The target is the polyketide biosynthesis acyl carrier protein from Actinomycetes.

Target sequence: MNQVEQAVRAAIVEILPDLPAAEITRDKSLRDLGADSVDRVEIISLLLHRLERAEPISNFAHIPDIGALIEHLSRGNS

Starting nanobody, numbered sequentially along its chain: QVQLQESGGGLVQAGGSLRLSCAASGNTGNISASGWYRQAPGKERELVAGITSIGIIVYADSVKGRFTISRDNAKNTVYLQMNSLKPEDTAVYYCAVRVWYYGGGSTTKRYWGQGTQVTVSS

In silico complex, binder last:
Amino acid sequence: MNQVEQAVRAAIVEILPDLPAAEITRDKSLRDLGADSVDRVEIISLLLHRLERAEPISNFAHIPDIGALIEHLSRGNS
Amino acid sequence: QVQLQESGGGLVQAGGSLRLSCAASGNTGNISASGWYRQAPGKERELVAGITSIGIIVYADSVKGRFTISRDNAKNTVYLQMNSLKPEDTAVYYCAVRVWYYGGGSTTKRYWGQGTQVTVSS
């Protein structure tokens, strides 16, 4: 598991601590995992902080699932 | 431990307005998000509006343009101004906050208020 995927999984579990880690699969969205809109903003904000990225949260508005989120965060800064 | 005190609910005619307040007390140093949720009888609880510590605001589609969330950090209080109320807005409204507790093994915890009834008559 690469550094970005590890960070994504950790951020989700921190914001949704009752979520079993096994439920976090690449084909699911944050909404599928039970994250409301505030939870999703908090997860993204935590990721941007921890991965030291300086992009707007709006870049994430159309990311459909966790796999796409990992891929987006694995690319260099735009 | 954080305690939340909600106020401002009540009965109002359709088209009317209410302002809800939620004052947080206790160990409130690191509130990362505050929000208002509602639950009507027989329905799931839903997010109505939220605001994060960095100032990002979200609204449910059903309330956009009618409801406004705001906060006063000095008072640790979050507000929901509800205008143009409709009978479908009738619900128990809950305040919630997420608090970060630091240390080497930092965790978060979400706290909920007891709820305040909002009833909108037709």

Every structure and outcome described here is predicted by computation, and none has been measured.

## Candidate 1: position 56

The first mutation changes the nanobody's isoleucine 56 to aspartate. Ile56 sits in CDR2, the second binding loop, against the target's Val41 and Ile57.

The modelled interface deteriorates sharply, and the nanobody can no longer be placed reliably. A charge beside two hydrophobic side chains probably gives up water without gaining a partner. The starting design remains the running best, on which each candidate is built until one surpasses it.

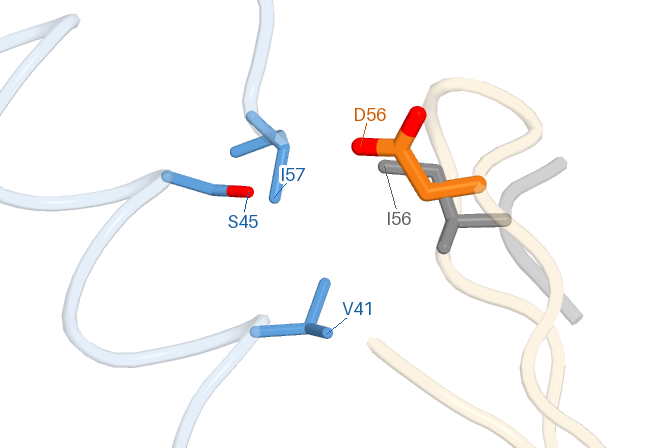
Isoleucine 56 to aspartate, with the old side chain in gray, the new one in orange and target Val41, Ser45 and Ile57 in blue. These views use one predicted model apiece and draw its polar contacts as dashes; the text counts only contacts that most of the models share.

## Candidate 2: positions 32 and 98

This candidate changes serine 32 to lysine in CDR1 and arginine 98 to glycine in CDR3. Ser32 hydrogen-bonds to target Glu42. Arg98 forms salt bridges with target Asp39 and Glu42, and both touches target Ile15 and hydrogen-bonds to its backbone.

The result is a large deterioration, with no dependable model of the complex. Removing arginine from an acidic patch is a plausible cause, although the two mutations cannot be judged separately.

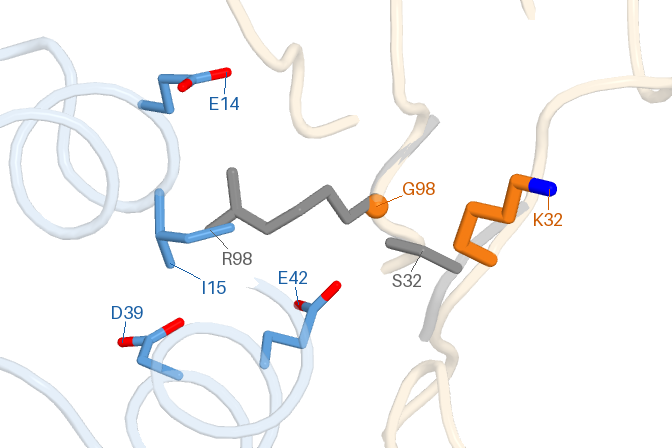
Serine 32 to lysine and arginine 98 to glycine, overlaid on the earlier pose with target Glu14, Ile15, Asp39 and Glu42.

## Candidate 3: positions 102 and 106

CDR3 takes two mutations, tyrosine 102 to phenylalanine and serine 106 to proline. Tyr102 has no consistent contact with the target, and Ser106 only grazes its Glu14.

The modelled interface improves, making this the running best. Phe102 rests on target His49, while Pro106 meets target Leu46, His49 and Arg50, with a backbone hydrogen bond to the last. The nanobody's Thr108 gains a backbone hydrogen bond to target Glu14, though Arg98 loses its bridge to target Asp39. Proline may stiffen the loop in a useful shape, but either mutation could be responsible.

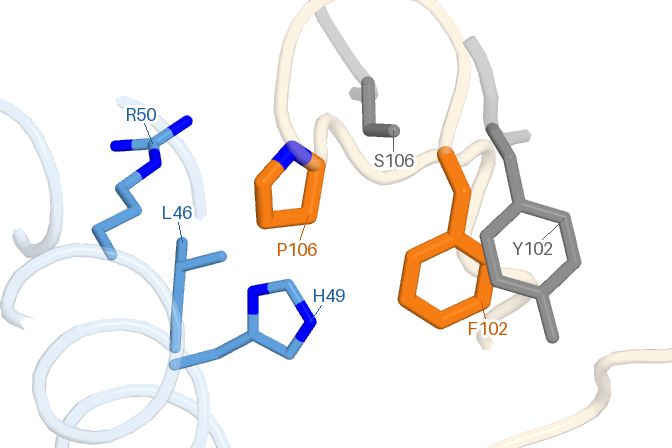
Tyrosine 102 to phenylalanine and serine 106 to proline near target Leu46, His49 and Arg50, with the old binder overlaid on the new pose.

## Candidate 4: positions 52 and 100

Next come threonine 52 to phenylalanine in CDR2 and tryptophan 100 to phenylalanine in CDR3. Thr52 touches target Val41, and Trp100 lies across target Ser45, Leu46 and His49.

The modelled interface deteriorates, and the nanobody sits differently. Phe52 reaches target Val41, Glu42 and Ser45, but Phe100 merely brushes target Glu14. Added bulk at one position, a smaller ring at the other, or both may drive the shift.

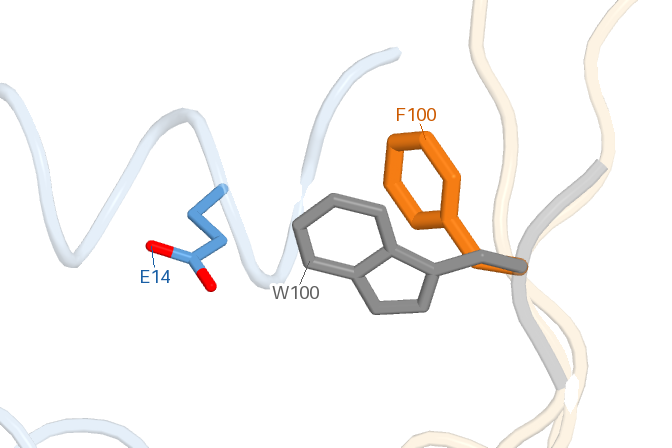
Tryptophan 100 to phenylalanine near target Glu14, with the old binder overlaid on the new pose.

## Candidate 5: position 109

A single mutation takes lysine 109 to arginine, at a CDR3 position with no lasting hold on the target.

Although the charge is preserved, the modelled interface deteriorates. Arg109 finds no regular partner either, so the contacts leave this result unexplained.

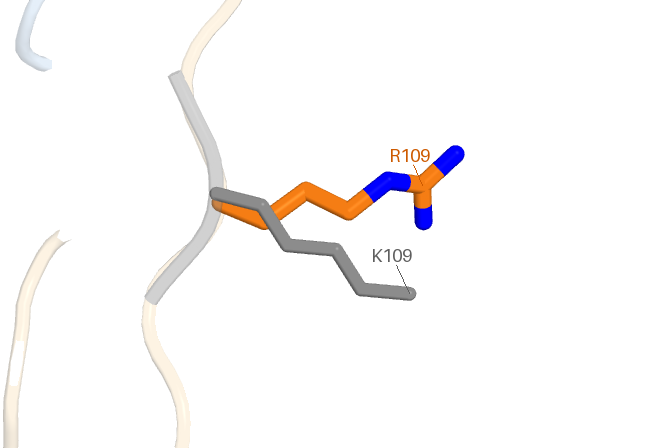
Lysine 109 to arginine, with the old binder overlaid on the new pose and no target residue close enough to draw.

## Candidate 6: position 98

Here the mutation is arginine 98 to lysine. In the running best, Arg98 leans on target Ile15 and Glu42, hydrogen-bonding to the backbone of the first and forming a salt bridge with the second.

This swap improves the modelled interface and is carried forward. Lys98 keeps the hydrogen bond and bridges to both Asp39 and Glu42 of the target, suggesting that its compact charged tip fits between the acids better. Other contacts shift too: the nanobody's Val58 gains target Val38, and Trp100 trades target Ser45 and His49 for Glu14.

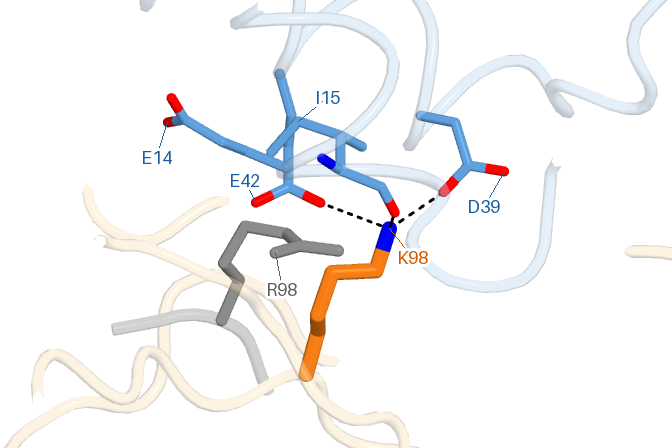
Arginine 98 to lysine among target Glu14, Ile15, Asp39 and Glu42.

## Candidate 7: positions 58 and 108

This candidate pairs valine 58 to arginine in CDR2 with threonine 108 to alanine in CDR3. Val58 nestles against target Ser37 and Val38. Thr108 hydrogen-bonds to the target's backbone at Glu14 and Ile15.

The modelled interface deteriorates severely, leaving no credible bound arrangement. Arginine may be too large for valine's place, and alanine lacks threonine's hydrogen-bonding hydroxyl. Either could account for the loss.

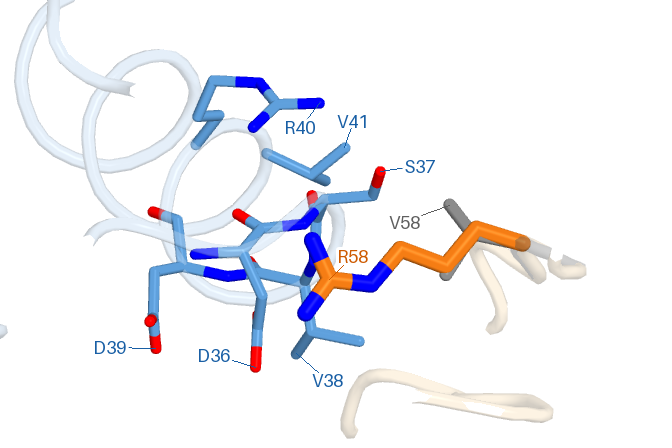
Valine 58 to arginine, overlaid on the earlier pose beside target residues Asp36 through Val41.

## Candidate 8: position 58

The only mutation now is valine 58 to threonine, again at the contact with target Ser37 and Val38.

Once more the deterioration is large, and the prediction settles on no trustworthy pose. Threonine has nearly valine's shape, with a hydroxyl replacing a methyl group, so this site appears to need a nonpolar surface as well as a suitable size.

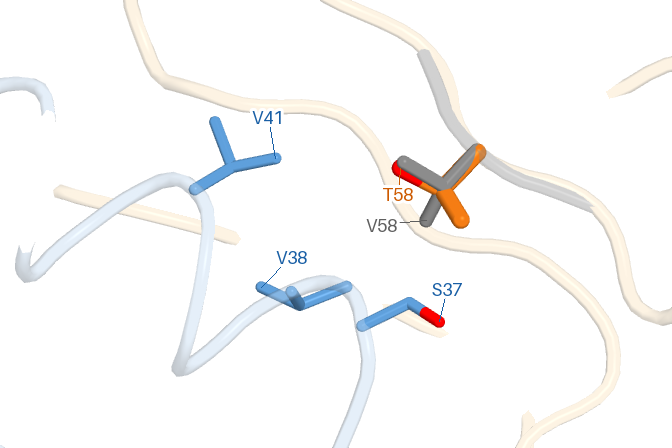
Valine 58 to threonine, overlaid on the earlier pose with target Ser37, Val38 and Val41.

## Candidate 9: position 33

In CDR1, the mutation is alanine 33 to threonine. The small Ala33 lies against target Glu42.

The modelled interface deteriorates markedly. Thr33 touches target Val38 as well as Glu42, but the nanobody's Ser32 loses its hydrogen bond to that glutamate, Trp100 leaves target Leu46, and Pro106 loses a contact with target Glu14. The branched side chain probably wedges the surfaces out of alignment, so a local gain costs contacts elsewhere.

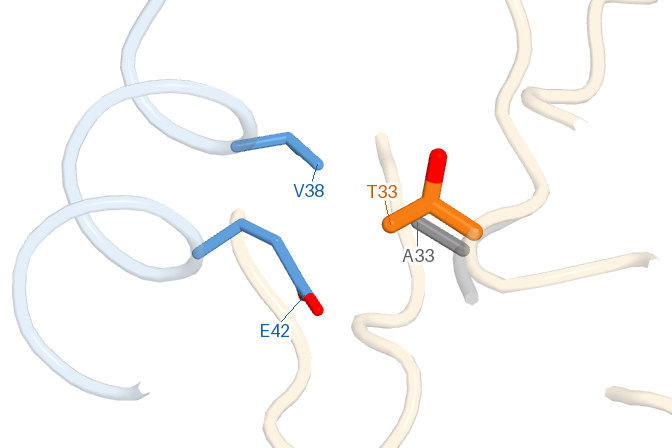
Alanine 33 to threonine beside target Val38 and Glu42.

## Candidate 10: positions 50 and 108

Glycine 50 to phenylalanine in CDR2 accompanies threonine 108 to leucine. Gly50 just reaches target Val38, while Thr108 bonds to the backbone of target Glu14 and Ile15.

A steep deterioration of the modelled interface follows, along with a changed pose. Phe50 meets target Glu42, and Leu108 lies along target Leu16, Pro17 and Asp18. The original pose may have no room for the ring, and leucine's side chain cannot form hydrogen bonds.

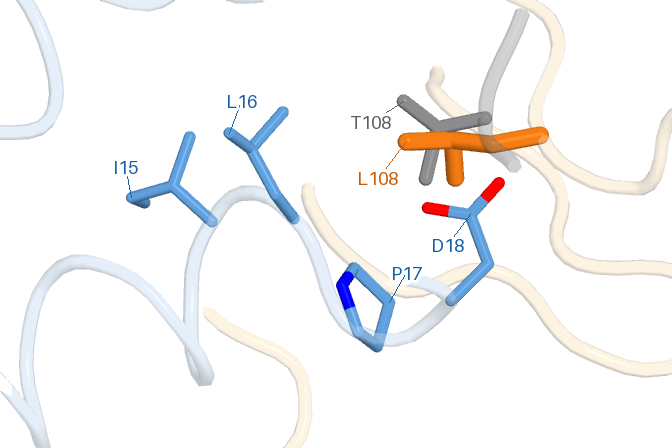
Threonine 108 to leucine near target Ile15, Leu16, Pro17 and Asp18, with the old binder overlaid on the new pose.

## Candidate 11: position 106

This candidate changes proline 106 to histidine. In the current running best, Pro106 rests against target Glu14.

The modelled interface deteriorates. His106 hardly reaches that glutamate, and the nanobody's Lys98 settles against target Glu42 while losing its hydrogen bond to target Ile15. Proline's ring may support a loop shape that histidine holds less well.

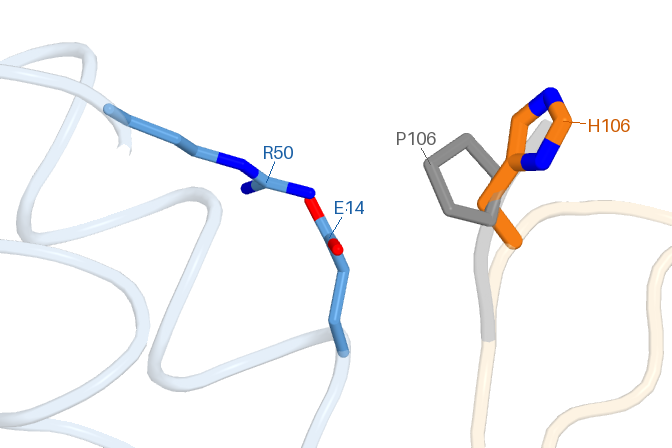
Proline 106 to histidine near target Glu14 and Arg50.

## Candidate 12: positions 32 and 106

The mutations are serine 32 to arginine and proline 106 to glutamate. Ser32 hydrogen-bonds to target Glu42, and Pro106 touches target Glu14.

The modelled interface deteriorates greatly, with no reliable placement of the nanobody. Glu106 could repel target Glu14, while Arg32 may be too long for serine's place despite a charge that complements target Glu42. Their separate effects are unknown.

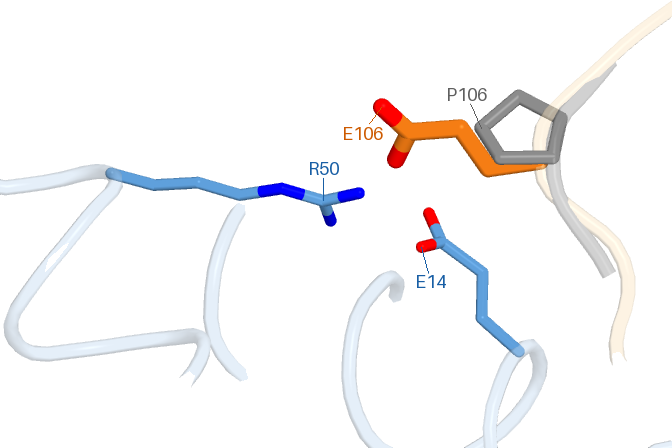
Proline 106 to glutamate, overlaid on the earlier pose with target Glu14 and Arg50.

## Candidate 13: positions 56 and 107

Isoleucine 56 to valine comes with threonine 107 to isoleucine in CDR3. Ile56 contacts target Val41, and Thr107 skims target Glu14 and Pro17.

The modelled interface holds about level, so the running best stays. Val56 still meets target Val41, and Ile107 rests on target Pro17, amid gains and losses elsewhere. Position 56 seems to tolerate a smaller side chain that remains hydrophobic.

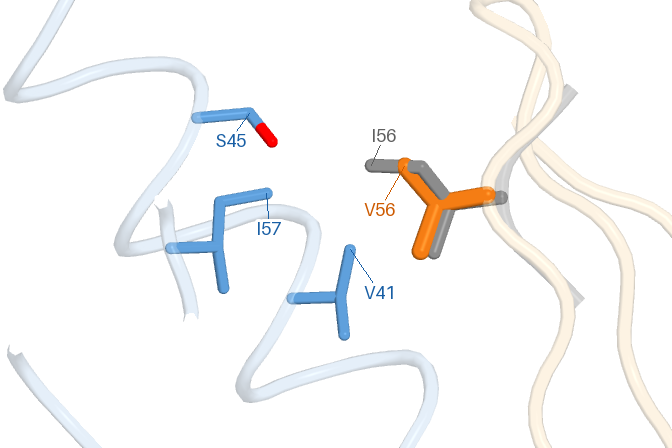
Isoleucine 56 to valine with target Val41, Ser45 and Ile57.

## Candidate 14: positions 29 and 103

This candidate changes glycine 29 to serine in CDR1 and glycine 103 to glutamate in CDR3. Neither glycine is in regular contact with the target.

Together the mutations improve the modelled interface, and both join the running best. Neither new residue engages the target consistently, and the nanobody's Lys98 even loses its hydrogen bond to target Ile15, so the contacts do not explain the gain. Replacing flexible glycines might steady the loops.

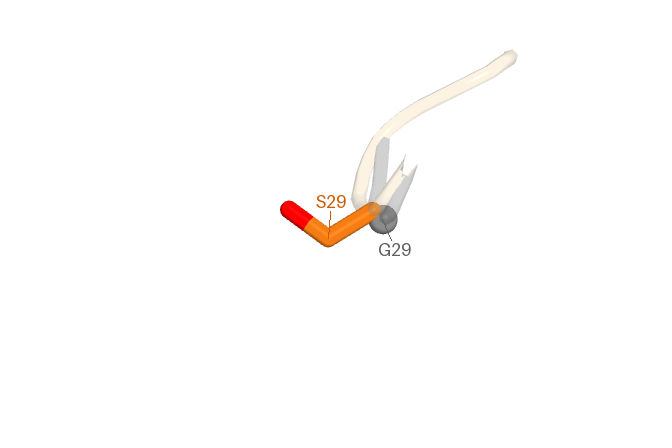
Glycine 29 to serine, with no target residue near enough to draw.

## Candidate 15: position 110

The next mutation is arginine 110 to leucine in CDR3. Arg110 forms salt bridges with target Asp36 and Asp39.

The modelled interface deteriorates drastically, and no convincing complex emerges. Leucine cannot pair with either acid, which suggests that these bridges are an important anchor.

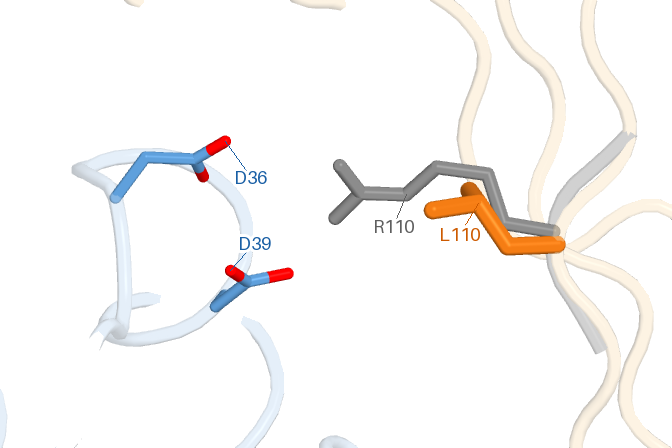
Arginine 110 to leucine, overlaid on the earlier pose with target Asp36 and Asp39.

## Candidate 16: positions 106 and 107

Two neighbours change, proline 106 to threonine and threonine 107 to asparagine. Pro106 lies against target Glu14, and Thr107 lightly brushes target Val13, Glu14 and Pro17.

The deterioration in the modelled interface is large. Yet Thr106 keeps the contact with target Glu14 and Asn107 meets target Pro17, so the contacts offer no clear cause. Losing proline's restraint on the backbone is one possibility.

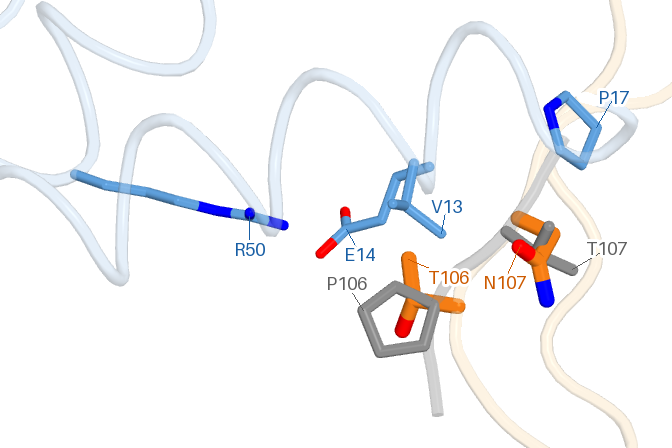
Proline 106 to threonine and threonine 107 to asparagine near target Val13, Glu14, Pro17 and Arg50.

## Candidate 17: positions 98 and 107

Here lysine 98 to histidine joins threonine 107 to asparagine. Lys98 bridges target Asp39 and Glu42, while Thr107 only skirts target Val13, Glu14 and Pro17.

The modelled interface deteriorates heavily. His98 touches target Ile15 and Glu42 without salt bridges, and Asn107 grazes target Glu14 and Arg50. The nanobody's Trp100 leaves target Glu14 and Ile15 and hydrogen-bonds to Glu42. Histidine, mostly uncharged at neutral pH, probably serves the acids poorly, though Asn107 may share the blame.

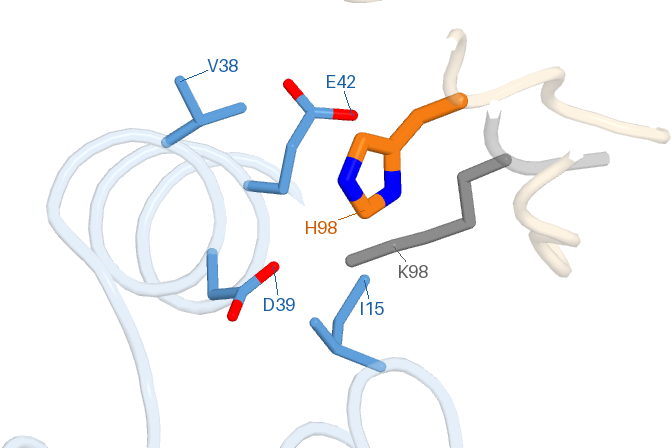
Lysine 98 to histidine among target Ile15, Val38, Asp39 and Glu42.

## Candidate 18: positions 56 and 100

This candidate combines isoleucine 56 to glutamine with tryptophan 100 to phenylalanine. Ile56 touches target Val41, and Trp100 spans target Glu14, Ile15 and Leu46.

With this pair, the modelled interface deteriorates sharply. Gln56 still reaches target Val41, but Phe100 keeps only a glancing contact with target Glu14. The smaller ring probably covers too little surface, and a polar amide may be a poor neighbour for valine.

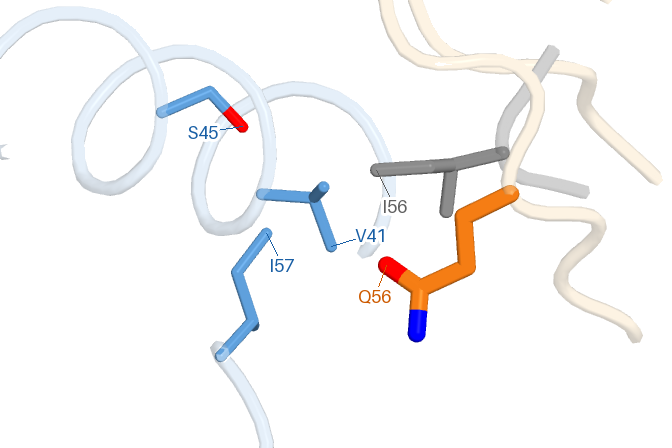
Isoleucine 56 to glutamine with target Val41, Ser45 and Ile57.

## The resulting design

Candidate 14 is the overall best, with a confidently modelled interface that is greatly improved over the start. It carries glycine 29 to serine, arginine 98 to lysine, tyrosine 102 to phenylalanine, glycine 103 to glutamate and serine 106 to proline.

Final sequence: QVQLQESGGGLVQAGGSLRLSCAASGNTSNISASGWYRQAPGKERELVAGITSIGIIVYADSVKGRFTISRDNAKNTVYLQMNSLKPEDTAVYYCAVKVWYFEGGPTTKRYWGQGTQVTVSS

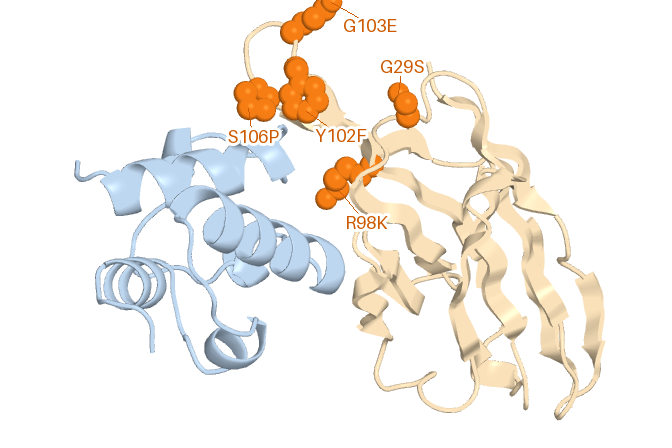
The whole final complex, with the target in pale blue, the nanobody in pale orange and side chains that differ from the start as orange spheres.

## What this target wants

The predictions favor positive charge facing the target's Asp36, Asp39 and Glu42. The nanobody supplies it through Arg110 and position 98, where lysine does better than arginine. Beside these, the models prefer hydrophobic side chains: Val58 against target Ser37 and Val38, and isoleucine or perhaps valine at 56 against target Val41. The nanobody's framework residues Tyr37 and Leu47 also meet target Asp36, but no candidate tests them.

In CDR3, the predictions favor proline at 106. They also appear to favor the broad ring of Trp100 and the hydrogen bonds from Thr108 to the target's backbone, although those two positions change only in paired mutations. Opposite target Glu42, the models prefer small residues, alanine at 33 and probably serine at 32.

The changes to avoid, by these predictions, are removing the positive charges, putting polar groups at 56 or 58, trimming the ring at 100, and adding bulk at 33 or, less certainly, at 32, 50 and 52.